Variants of a minibinder against gammaproteobacterial nucleoside-diphosphate kinase

Target, nucleoside-diphosphate kinase: MLEKSLILIKPDAVHRGLVGKIITEFEEKGFKIHNIRSLVLNDEDFYFLYPKILGKPFHKQFKTVMQSAPSTLLVLSGHNALGSIFNFAGAYSNPEEDTTRSIRQKYSVWTGADVIHRAADSNEAMKQIAYFFDEVCEYRHNNEAFMAKEYWEPNV

Starting binder: MTEVQRLADRLERLLDEGTVKTDEEKYAVLFSLGFLAARHPDEDPRIPRLLARAQEQFRQPVDDLADFYDGGGNPEAAAERAARRQ

Predicted complex (target, then binder):
């Protein structure tokens, strides 16, 4: 079963010209792109994504960064996409704590510039996808065997 | 001296003097150094060193930020950071 999740390439990565590189990383891992969107987060978008920011001493700095440039959002699918994207994006926002070959380990400058947001679980993924996209662009055929069958049975 | 170098000078003095007291001030320093490191890495060789230094000096703020950025979806990382606080 192919799960879907949302990632957001953060403004710190966009400022640095990393959008194409990060998209390439996900495609090379075998994730399928359903939707892509670029936007500058307004206040409603920001607080939808980060409601727990209220009362944090870094609220102002974080909001400034997240609204400083466009973010690039993607809907991705794959086997165990939630867990796979979580690990591939990076379990640790602090790159010095991450010993894997994750996106954050490769590209993050420091904890506050960790390049990528990913949905934490299935419920969050569904809500975030529905909030930012009117519909998900579906792949008609997810099984290469099915496509090959259509090709090899022309007289049926 | 460039504007980046002047800012690095100011941030270095703030770290040297030990006058950064509130969490909000600590985050202002961290995010400023982080911005310089990300956008202007070649303008002043001190910048990566100052960012590393600020992260060591303000370890608890950095760990609190990491807990927030992980979004509760990484309980092992949160537990490791909590253990470090003790």
């Amino acid at each position: 079963m192919l799960e879907k999740s949302l990632i957001l390439i953060k403004p710190d990565a966009v400022h640095r010209g990393l959008v194409g590189k990060i998209i390439t990383e996900f495609e090379e891992k075998g994730f399928k792109i359903h939707n892509i969107r670029s936007l500058v987060l307004n206040d409603e978008d920001f607080y939808f994504l980060y409601p727990k920011i209220l009362g944090k001493p870094f609220h102002k700095q974080f909001k400034t960064v997240m609204q400083s440039a466009p973010s690039t959002l993607l809907v991705l699918s794959g086997h165990n996409a939630l867990g796979s994207i979580f690990n591939f994006a990076g379990a640790y926002s602090n790159p010095e704590e991450d010993t894997t070959r994750s996106i954050r380990q490769k590209y993050s400058v420091w904890t506050g510039a960790d390049v990528i947001h990913r949905a934490a679980d299935s419920n969050e993924a569904m809500k975030q996808i529905a909030y930012f996209f009117d519909e998900v662009c579906e792949y008609r055929h997810n099984n290469e065997a099915f496509m090959a069958k259509e090709y090899w049975e022309p007289n049926v | 001296m460039t504007e980046v170098q002047r800012l690095a000078d100011r941030l270095e003095r703030l770290l040297d003097e030990g006058t950064v007291k509130t969490d909000e001030e600590k985050y202002a320093v961290l995010f400023s150094l982080g911005f310089l490191a990300a956008r202007h890495p070649d303008e002043d060789p001190r910048i990566p060193r100052l960012l590393a230094r600020a992260q060591e000096q303000f370890r608890q703020p950095v760990d609190d930020l990491a807990d927030f950025y992980d979004g509760g979806g990484n309980p092992e990382a949160a537990a490791e950071r909590a253990a470090r606080r003790q």

All structures and outcomes here come from computation, not from experiment.

(1) Predicted binding with Y27F/L65F holds. Without its hydroxyl, binder residue 27 in helix 2 still rests on target P57 and F58. In helix 4, F65 keeps the leucine's contacts with target F58, W110 and T111 and adds G112. Both edits appear tolerated, but the starting design remains the running best.

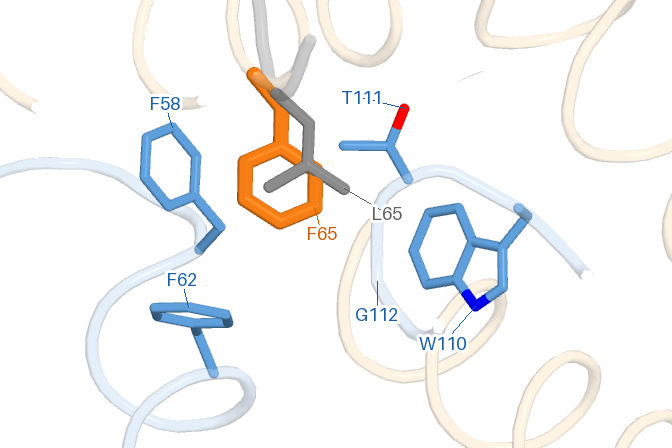
L65F beside target F58, W110 and T111, with the old side chain gray, the new one orange and target residues blue. Here and below, any dashes link polar atoms that lie close in one sampled model; the description keeps to bonds found in a majority of the models.

(2) If we introduce L30M/Y69L, we see tighter predicted binding. M30 in helix 2 lies against target W110, as leucine did. In helix 4, L69 keeps target F62 and T111 but gives up other tyrosine contacts, including a hydrogen bond to the G112 backbone. A compact nonpolar residue may suit this site, although neither edit is tested alone. Both are carried forward.

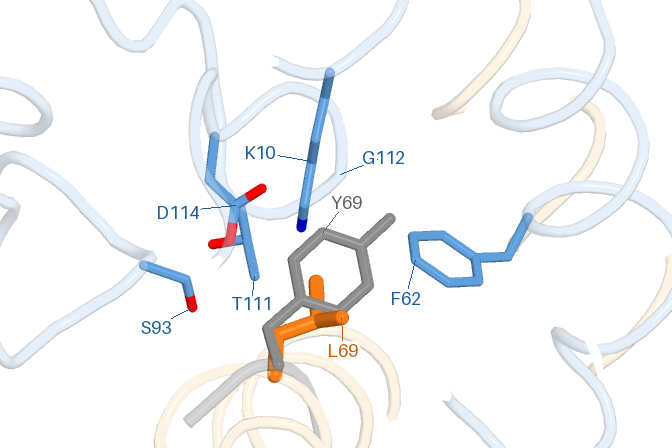
Y69L among target F62, S93, T111, G112 and D114.

(3) The binder receives A28D/A38G, and the predicted outcome is an improvement. In helix 2, A28 only grazes target Q61, whereas D28 hydrogen-bonds to it, and binder E24 and Y27 also engage it. G38 largely loses the alanine's contact with target R16. Closer engagement of Q61 plausibly helps, but the edits' contributions are not separated. This candidate becomes the running best.

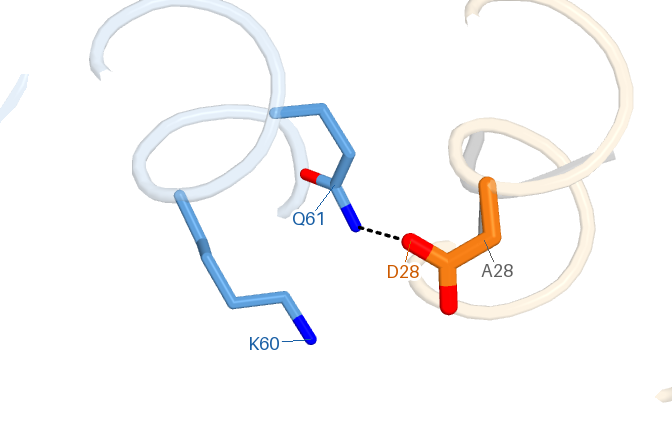
A28D next to target K60 and Q61.

(4) Modelled binding with M30L/Q55R stays about level. Either residue at binder position 30 contacts target W110. In helix 3, R55 trades the glutamine's contact with W110 for a hydrogen bond to target N94 and a salt bridge with E96. These polar pairings bring no evident net gain, and neither edit is kept.

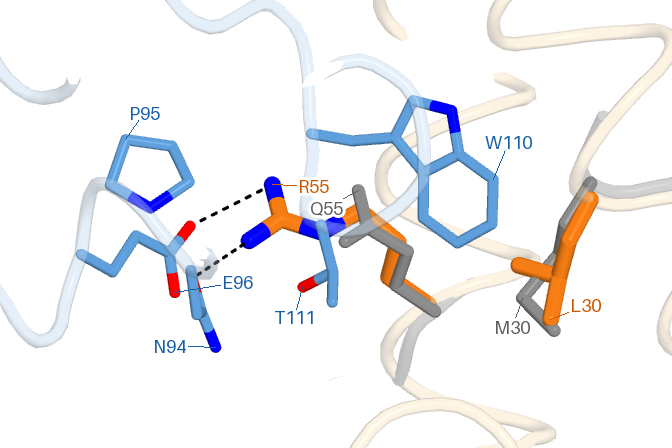
Q55R and M30L near target N94, E96 and W110.

(5) If we introduce L69F/D70W, we see looser predicted binding. F69 keeps target F62 and T111 but leaves S93. Its helix 4 neighbor W70 leans on target F86, A91 and Y92, forfeiting the aspartate's hydrogen bonds to the side chain and backbone of S93. The added nonpolar surface may not repay that loss. The running best stands.

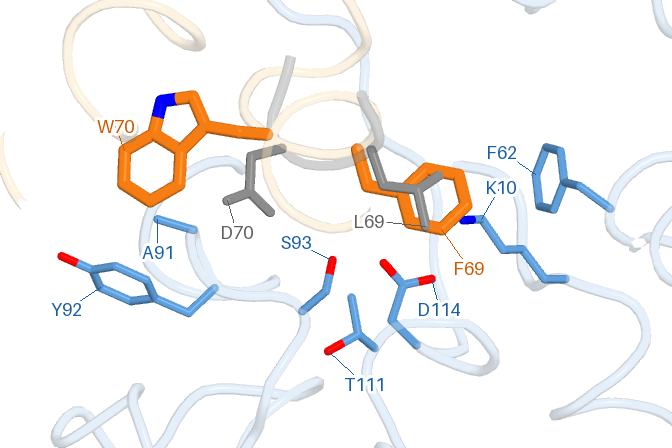
L69F and D70W with target F62, A91, Y92 and S93.

(6) The binder receives L14A/M30L/G71E, and the computed outcome is an improvement. A14 in helix 1 has no persistent target contact, like the leucine before it, and L30 stays on target W110. Where G71 in helix 4 merely brushes target A120, E71 forms a salt bridge with K52. Binder N74 also gains target F86 and A91. The charge pair is a plausible but unisolated contributor, and all three edits are carried forward.

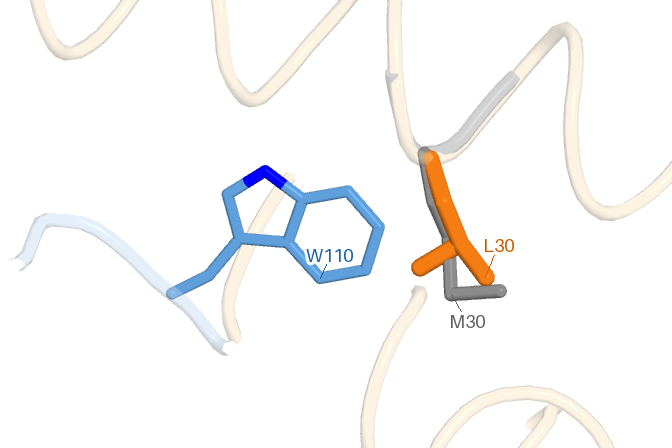
M30L against target W110.

(7) Predicted binding with L30F/Q55Y worsens. Both new rings contact target W110, and Y55 adds hydrogen bonding to T111. Elsewhere, binder N74 and E80 lose their hydrogen bonds to target A91 and Y92. Extra bulk around W110 may shift the binder at the expense of those contacts. The edits are dropped.

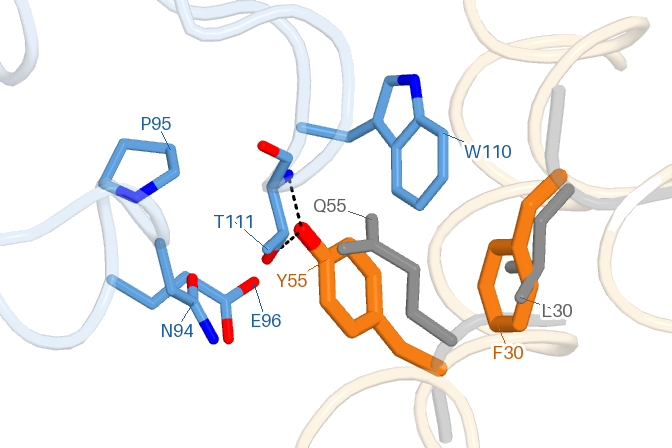
Q55Y and L30F around target W110 and T111.

(8) With D28L/E71Y/E80W, we see looser modelled binding. L28 touches target Q61 but cannot hydrogen-bond to it as aspartate does. Y71 loses the salt bridge with target K52, W80 in helix 5 loses the hydrogen bond to target Y92, and neither finds a lasting partner. Together, these carboxylates appear more useful than hydrophobic bulk, and the running best retains them.

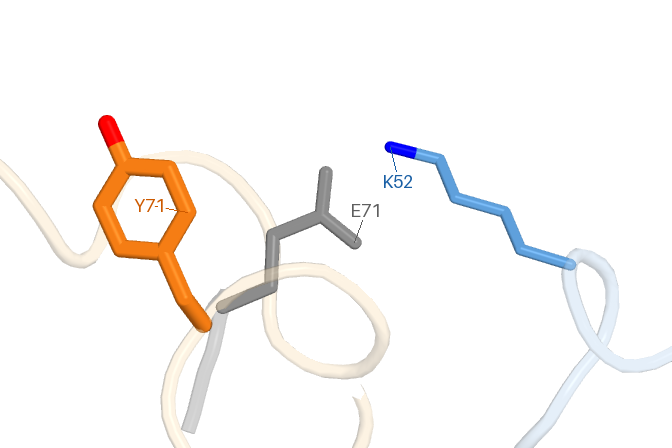
E71Y beside target K52.

(9) The edits L69I/D70T are made, and the predicted outcome is a decline. I69 keeps target F62 and S93 but loses T111. T70 only skims target A91, Y92 and S93, without the aspartate's hydrogen bonds. As in candidate 5, losing those bonds may matter, though both new residues are also beta-branched, which helices generally disfavor. Neither is kept.

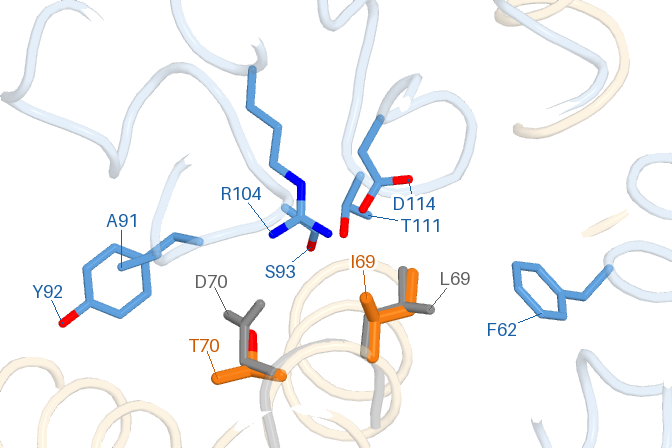
L69I and D70T with target F62, Y92, S93 and T111.

(10) Computed binding with D64L/F68I worsens sharply. In helix 4, L64 settles against target P57 and F58, where aspartate made scant contact. F68 spans target Y50, K52, I53 and F58, but I68 reaches only F58. The broad ring probably covers this largely nonpolar patch in a way isoleucine cannot. The running best is unchanged.

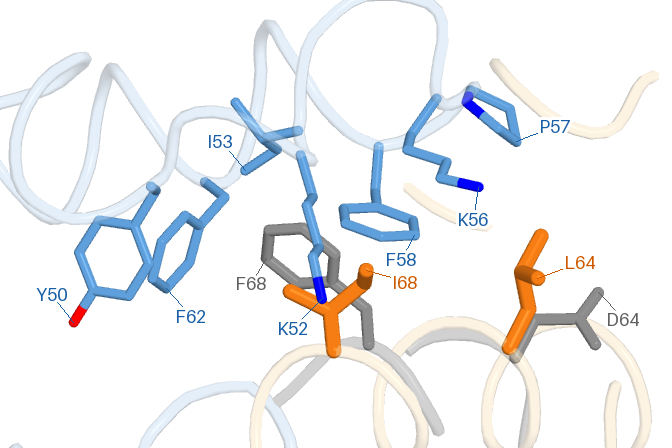
F68I and D64L near target Y50, I53, P57 and F58.

(11) If we introduce E71A/N74Y, we see looser predicted binding. A71 has no charge to pair with target K52. In the binder loop, Y74 keeps target F86 and reaches A120, but loses the asparagine's hydrogen bond to the A91 backbone. Either polar loss could account for the result, and both edits are discarded.

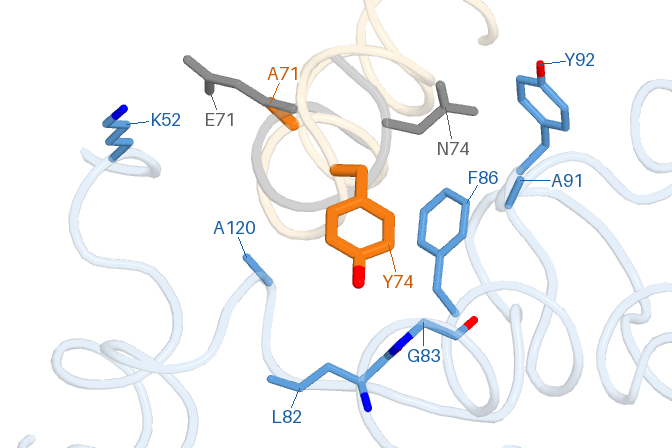
N74Y and E71A with target K52, F86, A91 and A120.

(12) The binder receives L30E/D63F, and the predicted outcome is a steep decline. In the running best, L30 lies on target W110 and D63 in helix 4 sits near the similarly charged target E97. The candidate cannot be placed reliably on the target, so its contacts offer no explanation. Burying a carboxylate against tryptophan could be costly, but F63 may also contribute. Neither edit is retained.

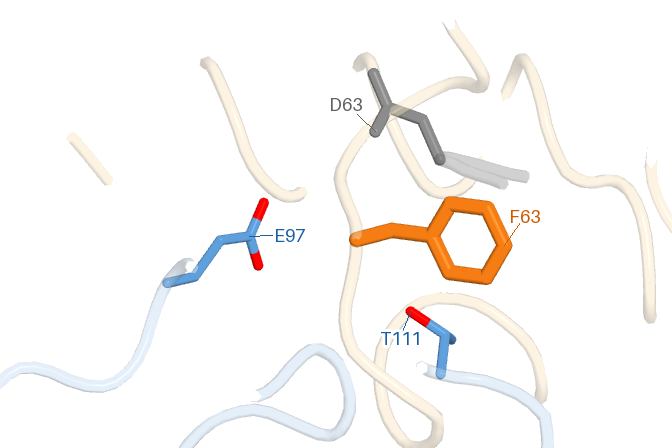
D63F near target E97 and T111, with the candidate superimposed on the earlier design's pose.

(13) Predicted binding with F68I/R84T worsens. I68 contacts target K56 and F58 but loses Y50, K52 and I53. In helix 5, T84 lacks the arginine's salt bridge with target E97, and binder R81 loses its own as well. A second decline with F68I supports a role for the ring, although another edit again accompanies it. The running best stands.

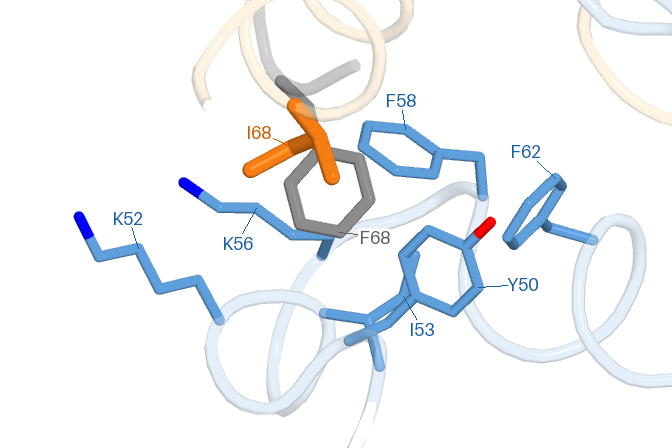
F68I among target Y50, K52, I53, K56 and F58.

(14) With F31L/R81V, we see much looser computed binding. In helix 2, L31 keeps target Q61, V65 and W110 but no longer reaches F62 or G112. V81 loses the salt bridge to target E97, and binder E71 parts from target K52. An underfilled hydrophobic site and lost charge pairing may both contribute. The edits are not carried forward.

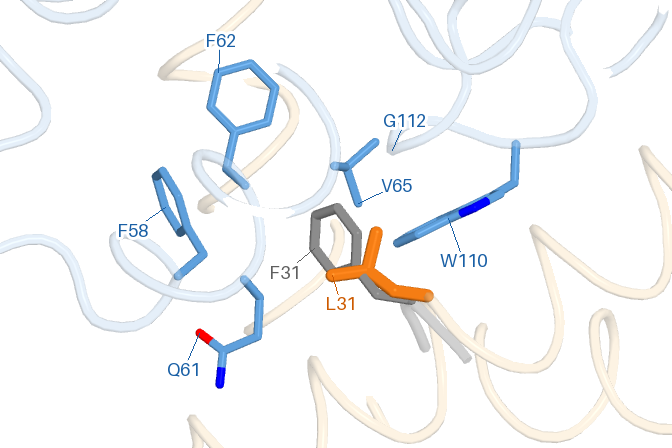
F31L among target Q61, F62, V65, W110 and G112.

(15) The edits R10E/G38A/L65M are made, and predicted binding shows little change. Binder position 10 in helix 1 has no consistent partner before or after. A38 regains target R16, while M65 keeps target F58 and T111 and exchanges W110 for F62 and G112. As in candidate 1, position 65 seems to accept another sizeable nonpolar residue. The running best is unchanged.

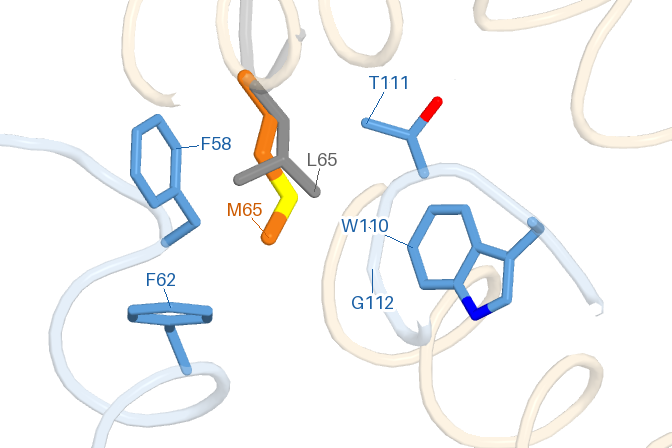
L65M beside target F58, F62, W110, T111 and G112.

(16) Modelled binding with D28A/Q55V/N74D worsens. A28 loses the hydrogen bond to target Q61, and binder E24 and Y27 disengage from that residue too, reversing gains from candidate 3. V55 leaves target W110, and D74 leaves target F86 and A91. With losses at every edited site, the cause cannot be narrowed down. None of the edits is kept.

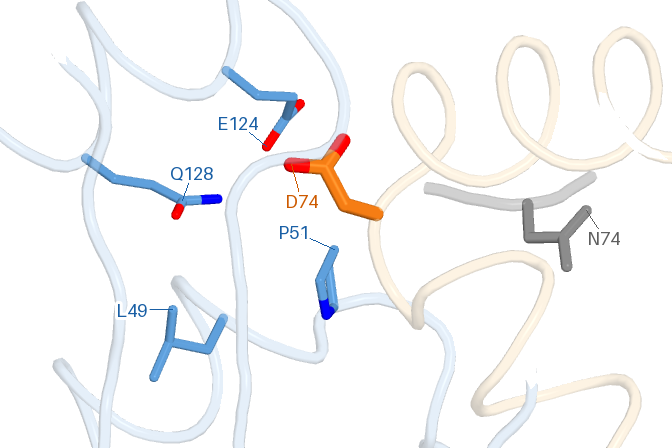
N74D with target L49, P51, E124 and Q128, with the earlier binder superimposed on the new pose.

(17) If we introduce L30M/L65F/L69K, we see looser predicted binding. M30 stays on target W110, and F65 adds target F62 and G112. K69 gives up the leucine's contact with F62, hydrogen-bonds to the target T111 backbone and forms a salt bridge with D114, but sits near the positive target K10. Since M30 and F65 appeared earlier without a decline, the lysine is the likeliest cause, perhaps through repulsion and charge burial. The candidate is set aside.

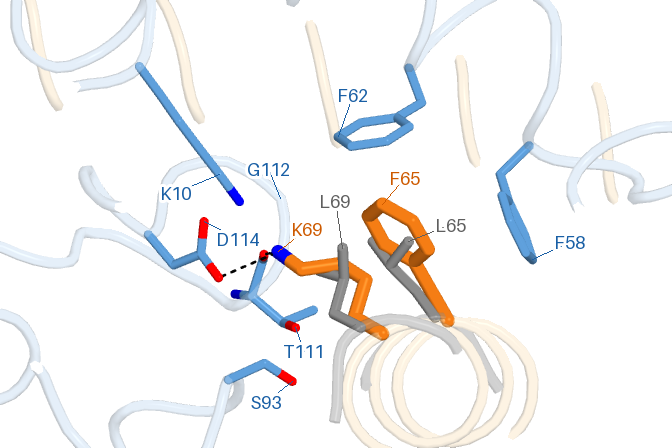
L69K and L65F with target K10, F58, F62, T111 and D114.

The overall best is candidate 6, which differs from the start by L14A/A28D/A38G/Y69L/G71E and ranks far above it in predicted binding, with a confidently modelled interface. Its sequence is: MTEVQRLADRLERALDEGTVKTDEEKYDVLFSLGFLAGRHPDEDPRIPRLLARAQEQFRQPVDDLADFLDEGGNPEAAAERAARRQ

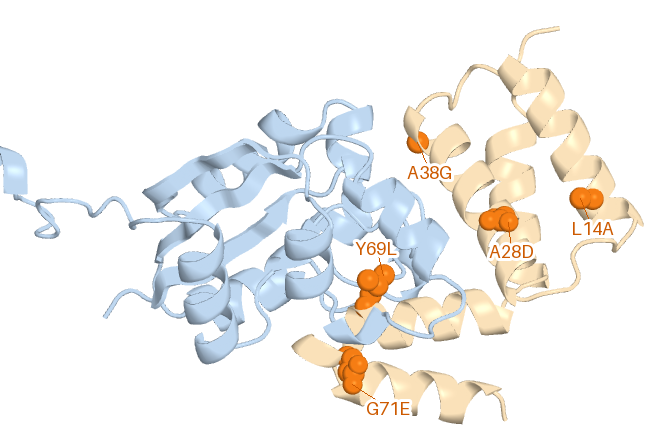
The whole final complex, with the target pale blue, the binder pale orange and side chains that differ from the start as orange spheres.

The predictions favor a nonpolar center on binder helices 2 and 4. Aromatic F31 meets target F62, V65 and W110, and aromatic F68 covers target Y50, I53 and F58. Binder position 30 takes leucine or methionine, position 65 accepts leucine, methionine or phenylalanine, and position 69 fares best with leucine.

Around this center they favor matched polar groups: binder D28 to target Q61, D70 to S93, E71 to K52, N74 to the A91 backbone, E80 to Y92, and R81 and R84 to E97. They disfavor smaller aliphatic residues at binder positions 31 and 68, glutamate at 30, lysine at 69, aromatics at 30 and 55 together, and trading polar partners for hydrophobic bulk. Because every candidate combines edits, each single-position preference remains an inference.